# Fitting a minibinder to an Alteromonas DUF2750 protein

A methionine sits on a strand at this binding site, offering both a backbone to pair with and a flexible, oily side chain to lean against. A glutamate lies two residues along, with a glycine-rich loop and a helix nearby. The target is a DUF2750 domain-containing protein from Alteromonas aestuariivivens, possibly just one domain of it.

Target sequence: MNVFPNTVTESLSENLIRQACQLSPEERAELFIQYVQKAQQVWLLQGDAGFVMVEHGDSVCLPVWPHQDLAKAWSLSSQQPARQISVELSTFVQTWLPGLMANQTELLIFPAGPATDALALDGDEVTKALSGEGED

Starting binder sequence: SEEEIAELIRKITQELMQISKDNAGGSKIFEFDYPPIVETLEDMKEMIDRQKAYWDKEYPEMSEENRKKYKERMKRIKELFEELKEAYENQ

Predicted starting complex, target first:
Amino acid sequence: MNVFPNTVTESLSENLIRQACQLSPEERAELFIQYVQKAQQVWLLQGDAGFVMVEHGDSVCLPVWPHQDLAKAWSLSSQQPARQISVELSTFVQTWLPGLMANQTELLIFPAGPATDALALDGDEVTKALSGEGED
Amino acid sequence: SEEEIAELIRKITQELMQISKDNAGGSKIFEFDYPPIVETLEDMKEMIDRQKAYWDKEYPEMSEENRKKYKERMKRIKELFEELKEAYENQ
Repeated sequence: MNVFPNTVTESLSENLIRQACQLSPEERAELFIQYVQKAQQVWLLQGDAGFVMVEHGDSVCLPVWPHQDLAKAWSLSSQQPARQISVELSTFVQTWLPGLMANQTELLIFPAGPATDALALDGDEVTKALSGEGED
Repeated sequence: SEEEIAELIRKITQELMQISKDNAGGSKIFEFDYPPIVETLEDMKEMIDRQKAYWDKEYPEMSEENRKKYKERMKRIKELFEELKEAYENQ
């Protein structure tokens, strides 16, 4: 079953959004890694006071999405008014990930629905996944 | 030292982030004007200035408890920033 398009698209159908959001946290993280390598950008949310952040356990996390429409869907379902902002993948890896690690801030990978069931990865783990994918 | 500078940057960032958390009404979702890199003293000053400008506008809408916390945190941020300036001068 192909849950996500093979090519980069500007929009996702409502059915595709629903199917992607119903994936397990591990499946959503894998989809994030695979798709951002094709799209060459990562999506964040930005509100009036800055970027949307999530407390997850004892950690602060920056939520990230592989596609604008997935970030928008989460923003709407969470009643968190924010605009979608993209970061080029190279800037994300070279600038954002080191900065987040320096401040002990993790990434929350593709949260869907209520914000509580996504994988939290540190910047080193995300860097390795993006550079070392396919070793298995 | 580079370690002292990095630690002071982290401390200031955490104090600024806590202002956002204090004003999130108990929510686990909050907003923070997080720059991707803070490498220089000027980067930190810009971050502090942007955050202060935003929260000063929000100050009248804060509870009395959160106004008190805000003033205490901004005082501590000012003290940490002076330490950061000294750490840069001693490199």

Structures and outcomes alike are computed, so each mutation's effect is inferred from predictions rather than measured.

The 91-residue binder lays a short strand along the target's Phe51 and Met53, the methionine in question. Its first helix reaches the target's Glu55, Val60 and Asn103, and the loop after its strand meets the target helix around Trp96. Each step mutates the parent sequence, meaning the best design so far.

## Step 1: Lys21Gly

Binder Lys21, in the first helix, rests against target Glu55 and forms a salt bridge with it. With glycine here, predicted binding is much weaker, and the parent stays. Gly21 has no lasting target contact, and binder Arg10 loses its hydrogen bond to the backbone of target Ala102. Glycine removes both charge and packing and tends to destabilize helices, any of which could contribute.

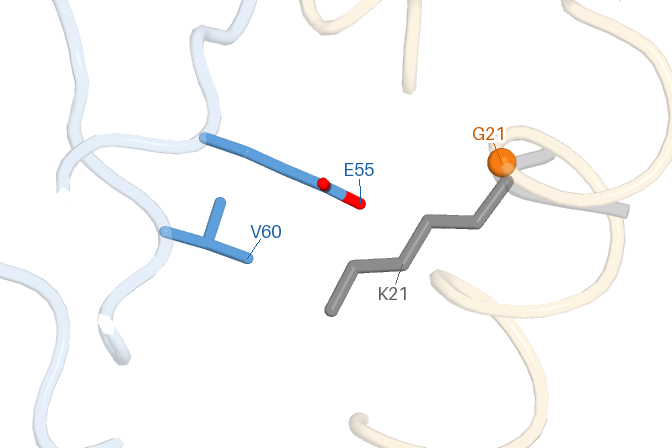
Lys21Gly beside target Glu55 and Val60, with the old side chain in gray, the new in orange and target residues in blue. These views use one predicted model apiece and draw its polar contacts as dashes; a bond that most other predictions lack is treated as absent in the text.

## Step 2: Ile37Arg

Binder Ile37, in the loop after the strand, touches target Thr95. The arginine version is a better predicted binder and becomes the parent. Arg37 retains Thr95 and also reaches target Gly99. Nearby, binder Tyr34 gives up a hydrogen bond to Gly99's backbone, gains one to target Thr105, and settles against Thr105 and Met53. Arginine's length probably lets it cover more of the target helix.

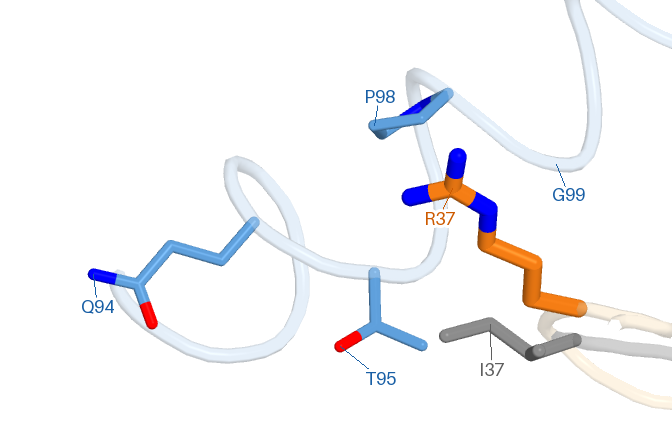
Ile37Arg with target Gln94, Thr95, Pro98 and Gly99.

## Step 3: Lys28Asp, Glu31Val and Arg37Ile

Binder Lys28, just before the strand, lies against target Glu55 and shares a backbone hydrogen bond with it. Binder Glu31, on the strand, nestles into the target's Gly47–Gly50 loop, hydrogen bonding to the Asp48 and Ala49 backbones and to Gln80. Binder Arg37 touches target Thr95 and Gly99.

The predicted effect is strongly negative, and the set is dropped. Asp28 keeps the backbone bond but puts a negative charge near Glu55. Val31 still fits against the loop but cannot make glutamate's hydrogen bonds, and Ile37 undoes the previous gain. Each is a plausible cost, and their shares cannot be separated.

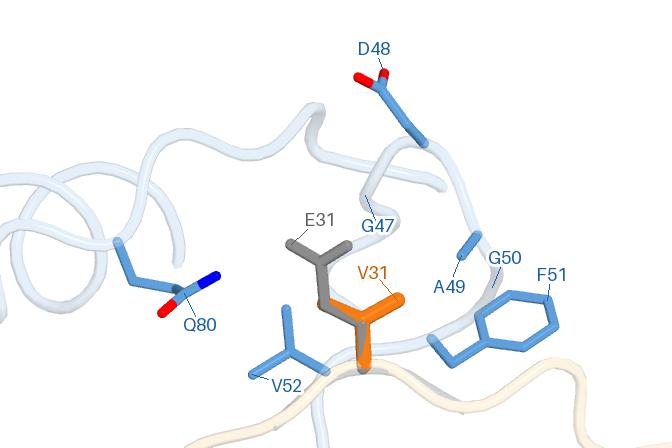
Glu31Val with target Gly47 through Val52 and Gln80.

## Step 4: Arg37Gly

Binder Arg37, spanning target Thr95 and Gly99, now loses its side chain entirely. This is a poorer predicted binder, so arginine stays. Gly37 only grazes Thr95, consistent with the idea that reach matters here.

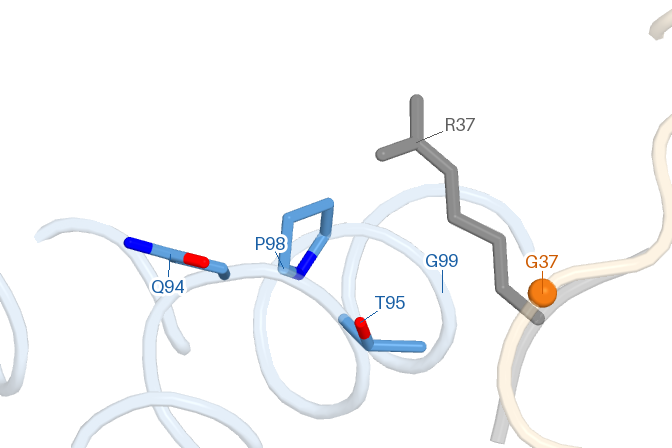
Arg37Gly with target Gln94, Thr95, Pro98 and Gly99.

## Step 5: Lys21Arg

Binder Lys21, the salt-bridge partner of target Glu55, takes the other long basic side chain. Predicted binding is essentially unchanged, and the parent is kept. Arg21 preserves the bridge and also touches target Val60. Either residue seems to supply what glycine lacks.

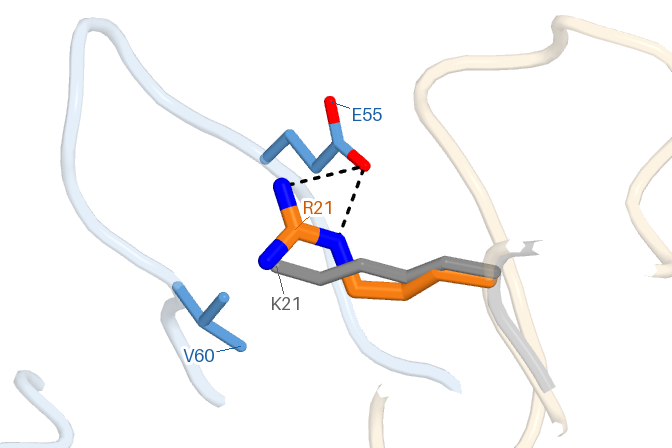
Lys21Arg with target Glu55 and Val60.

## Step 6: Phe32Trp

Binder Phe32, on the strand, meets the target through backbone hydrogen bonding with Phe51. Tryptophan makes a far poorer predicted binder and is set aside. Trp32 keeps the pairing and touches target Met53, but binder Arg10 and Thr13 lose contact with target Asn103. The larger ring may push the first helix out of position, so an added contact need not be a gain.

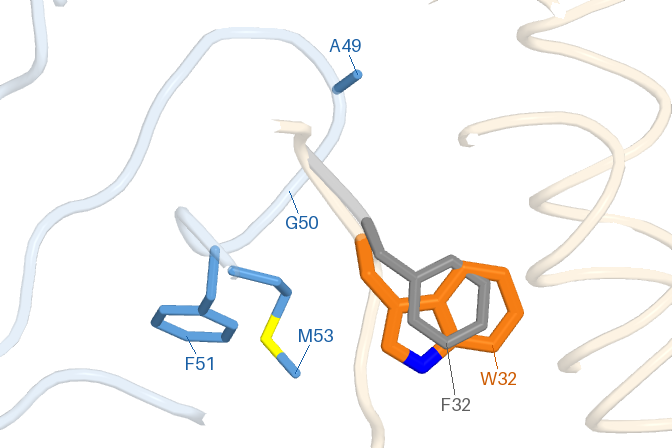
Phe32Trp with target Ala49, Gly50, Phe51 and Met53.

## Step 7: Phe32Ser, Pro36Ala and Tyr54Leu

Binder Phe32 pairs with target Phe51, the binder's loop residue Pro36 leans on target Trp96, and Tyr54, in the binder's second helix, touches target Ala49. Predicted binding is far weaker with all three replaced, and the parent stands.

Each new residue keeps its predecessor's partner, though binder Arg10 leaves target Asn103 and Gln104, and binder Phe30 leaves target Glu55. Shrinking two aromatic residues and removing a rigid proline may loosen the binder, but no single mutation can be blamed.

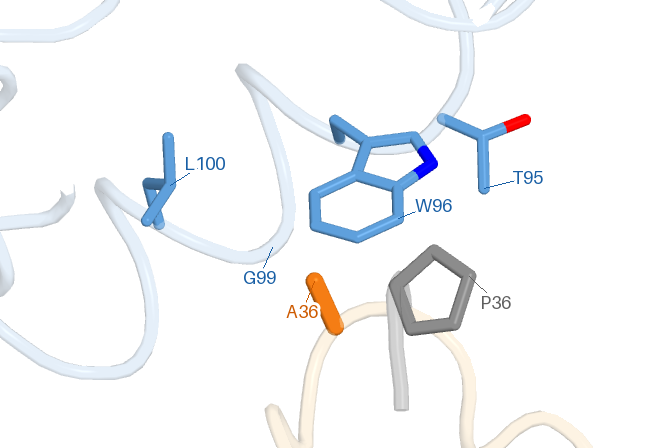
Pro36Ala with target Thr95, Trp96, Gly99 and Leu100.

## Step 8: Asp33Met

Binder Asp33, just past the strand, makes a backbone hydrogen bond with target Ala49. The predicted effect is neutral, and aspartate remains. Met33 rests against Ala49 instead of bonding to it, apparently an even trade.

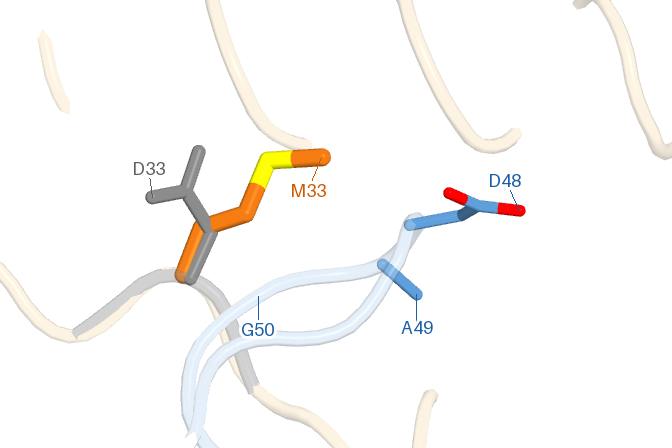
Asp33Met with target Asp48, Ala49 and Gly50.

## Step 9: Phe32Leu

Binder Phe32, paired with target Phe51, becomes a smaller hydrophobic residue. Predicted binding is weaker, so phenylalanine is retained. The backbone pairing survives, while binder Tyr34 shifts from target Met53 and Thr105 toward Gly99. Side-chain shape at position 32 may influence how its neighbors sit.

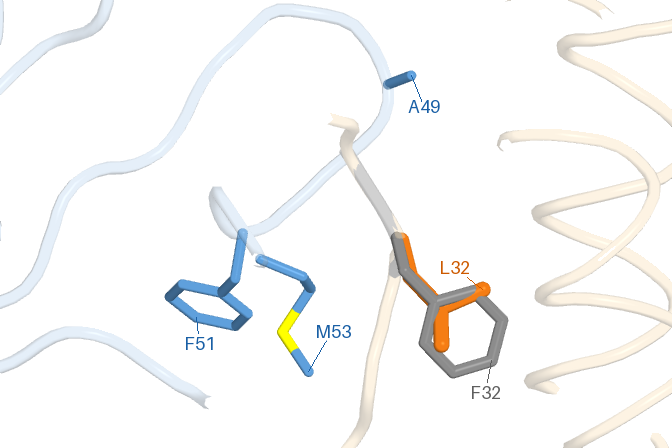
Phe32Leu with target Ala49, Phe51 and Met53.

## Step 10: Gln18Glu, Asp22Glu and Gln51Asn

Binder Gln18 and Asp22 lie in the first helix and Gln51 in the second, none in steady contact with the target. Together the mutations have a positive predicted effect, and all three enter the parent sequence. The new residues make no steady target contact either, so the contacts do not explain the gain. Glutamate suits helices better than aspartate does, but no mutation here is tested alone.

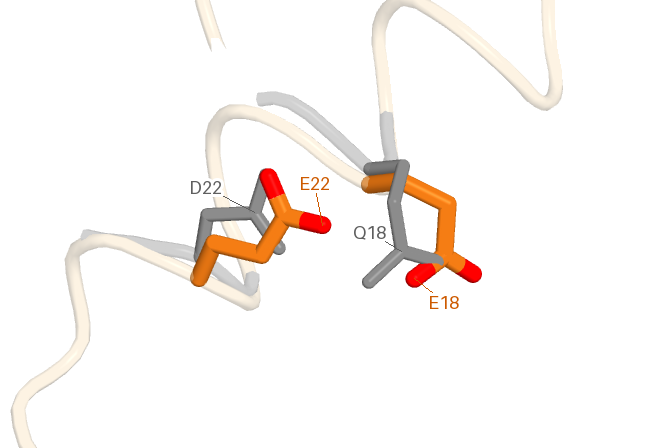
Gln18Glu and Asp22Glu, with no target residue near enough to draw.

## Step 11: Lys28His

Binder Lys28 meets target Glu55 with both backbone and side chain. Histidine leaves predicted binding about level, and lysine stays. His28 retains only the backbone hydrogen bond, suggesting that lysine's side-chain contact is dispensable.

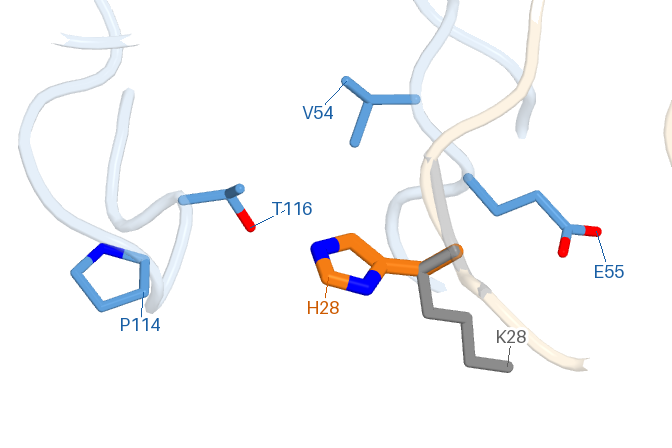
Lys28His with target Val54, Glu55, Pro114 and Thr116.

## Step 12: Tyr34Met

In the binder's loop, Tyr34 touches target Met53, Leu100, Asn103 and Thr105, hydrogen bonding to the last two. Predicted binding is stronger with methionine, which is carried forward.

Met34 keeps only the Met53 contact, and binder Arg10 and Thr13 also lose interactions with target Asn103. The shorter contact list does not explain the improvement. Perhaps a flexible, nonpolar chain fits beside Met53 more easily than a rigid ring whose hydroxyl needs partners.

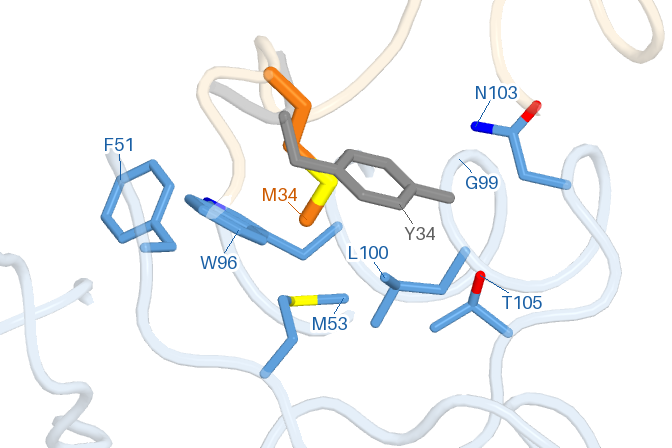
Tyr34Met with target Phe51, Met53, Trp96, Gly99, Leu100, Asn103 and Thr105.

## Step 13: Arg10Tyr

Binder Arg10, in the first helix, rests against target Gln104. The tyrosine version is an equivalent predicted binder and is not adopted. Tyr10 touches both target Asn103 and Gln104, while binder Lys21 loses its salt bridge to target Glu55. Position 10 does not appear to need a charge.

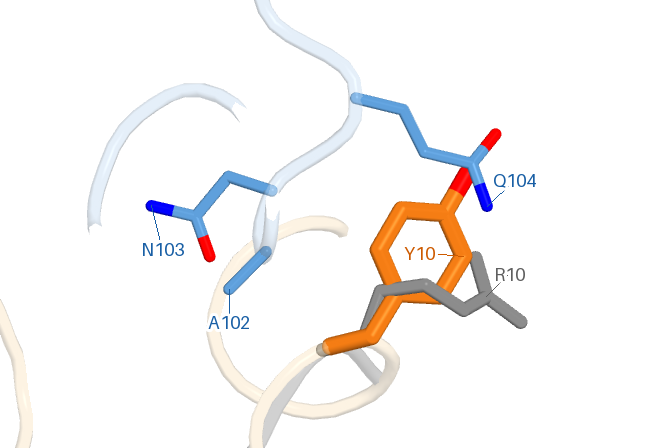
Arg10Tyr with target Ala102, Asn103 and Gln104.

## Step 14: Phe32Ile

Binder Phe32 still pairs with target Phe51, now with Met34 nearby. Isoleucine has little predicted effect, and the parent is unchanged. Ile32 holds the pairing and touches target Met53, while binder Met34 loses that contact and the Lys21 salt bridge again lapses. Isoleucine's branching favors strands, which may be why it fares better than leucine, though the two are tested in different parents.

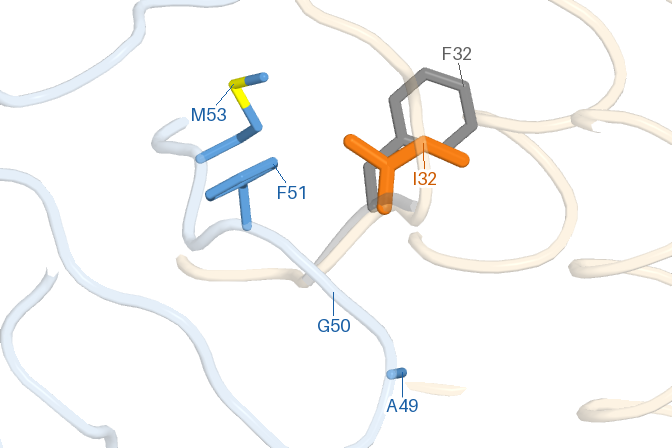
Phe32Ile with target Ala49, Gly50, Phe51 and Met53.

## Step 15: Phe30Leu, Glu31Lys and Pro36Ala

Binder Phe30 pairs its backbone with target Met53 and lays its ring against Met53, Glu55 and Val60. Binder Glu31 hydrogen bonds to the target's Asp48–Ala49 backbone and Gln80, and binder Pro36 touches target Trp96. This combination is a much poorer predicted binder and is discarded.

Leu30 loses Glu55, Ala36 retains Trp96, and Lys31 keeps only a touch on Ala49. Lysine cannot accept hydrogen bonds as glutamate does, making it a likely contributor, although the other mutations may share the cost.

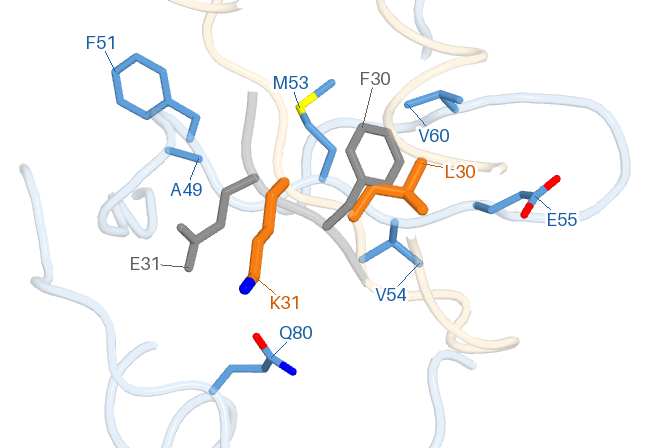
Glu31Lys and Phe30Leu with target residues including Ala49, Met53, Glu55, Val60 and Gln80.

## Step 16: Lys28Arg, Phe30Glu and Phe32Tyr

In this parent, binder Lys28 makes a backbone bond and a salt bridge with target Glu55. Binder Phe30 covers target Met53, Glu55 and Val60, and binder Phe32 pairs with target Phe51. The predicted effect is sharply negative, and the parent is kept.

The binder cannot be placed reliably, so new contacts are unknown. Glu30 would put a negative charge on a largely hydrophobic patch beside Glu55, a plausible problem that this step does not isolate.

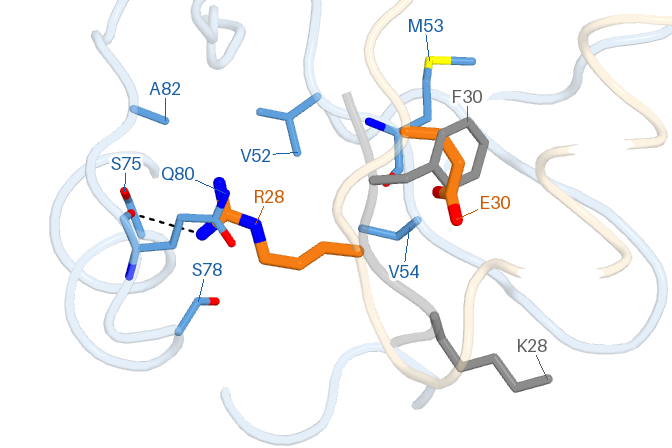
Phe30Glu and Lys28Arg with target Val52, Met53, Val54, Ser75, Ser78, Gln80 and Ala82.

## The resulting design

The best design comes from step 12 and carries Gln18Glu, Asp22Glu, Tyr34Met, Ile37Arg and Gln51Asn. It is a far better predicted binder than the start, with a confidently modelled interface in which Arg37 now lies against target Pro98 and Gly99.

Final binder sequence: SEEEIAELIRKITQELMEISKENAGGSKIFEFDMPPRVETLEDMKEMIDRNKAYWDKEYPEMSEENRKKYKERMKRIKELFEELKEAYENQ

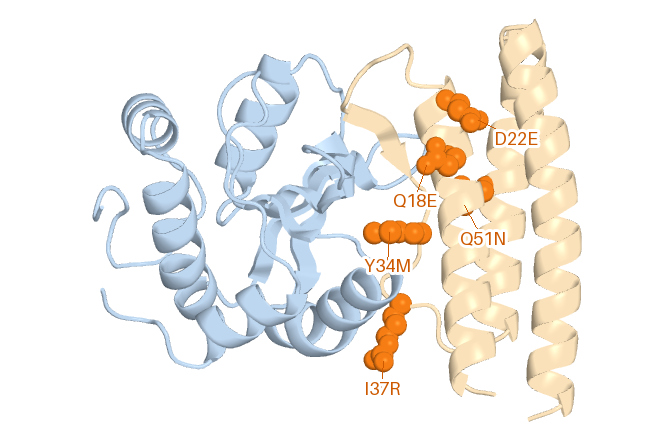
The final complex, with the target pale blue, the binder pale orange and side chains that differ from the start as orange spheres.

## What this target wants

The predictions favor a binder strand whose backbone runs along the target from Ala49 to Glu55. On it, they favor Phe30 over the target's Met53 and Val60, and Glu31 hydrogen bonding to the Asp48–Ala49 loop and Gln80, although both are changed only in combination. Binder position 32 accepts phenylalanine or, alongside Met34, isoleucine.

Around the strand, the favored binder residues are lysine or arginine at 21, facing target Glu55; methionine at 34, beside target Met53; and a long arginine at 37, reaching target Gly99. Binder positions 10, 28 and 33 tolerate tyrosine, histidine and methionine, respectively.

The predictions argue against glycine at binder position 21 or 37, and tryptophan or leucine at 32. More tentatively, they discourage acidic residues near target Glu55, removing the hydrogen-bond acceptor at binder position 31, and replacing binder Pro36.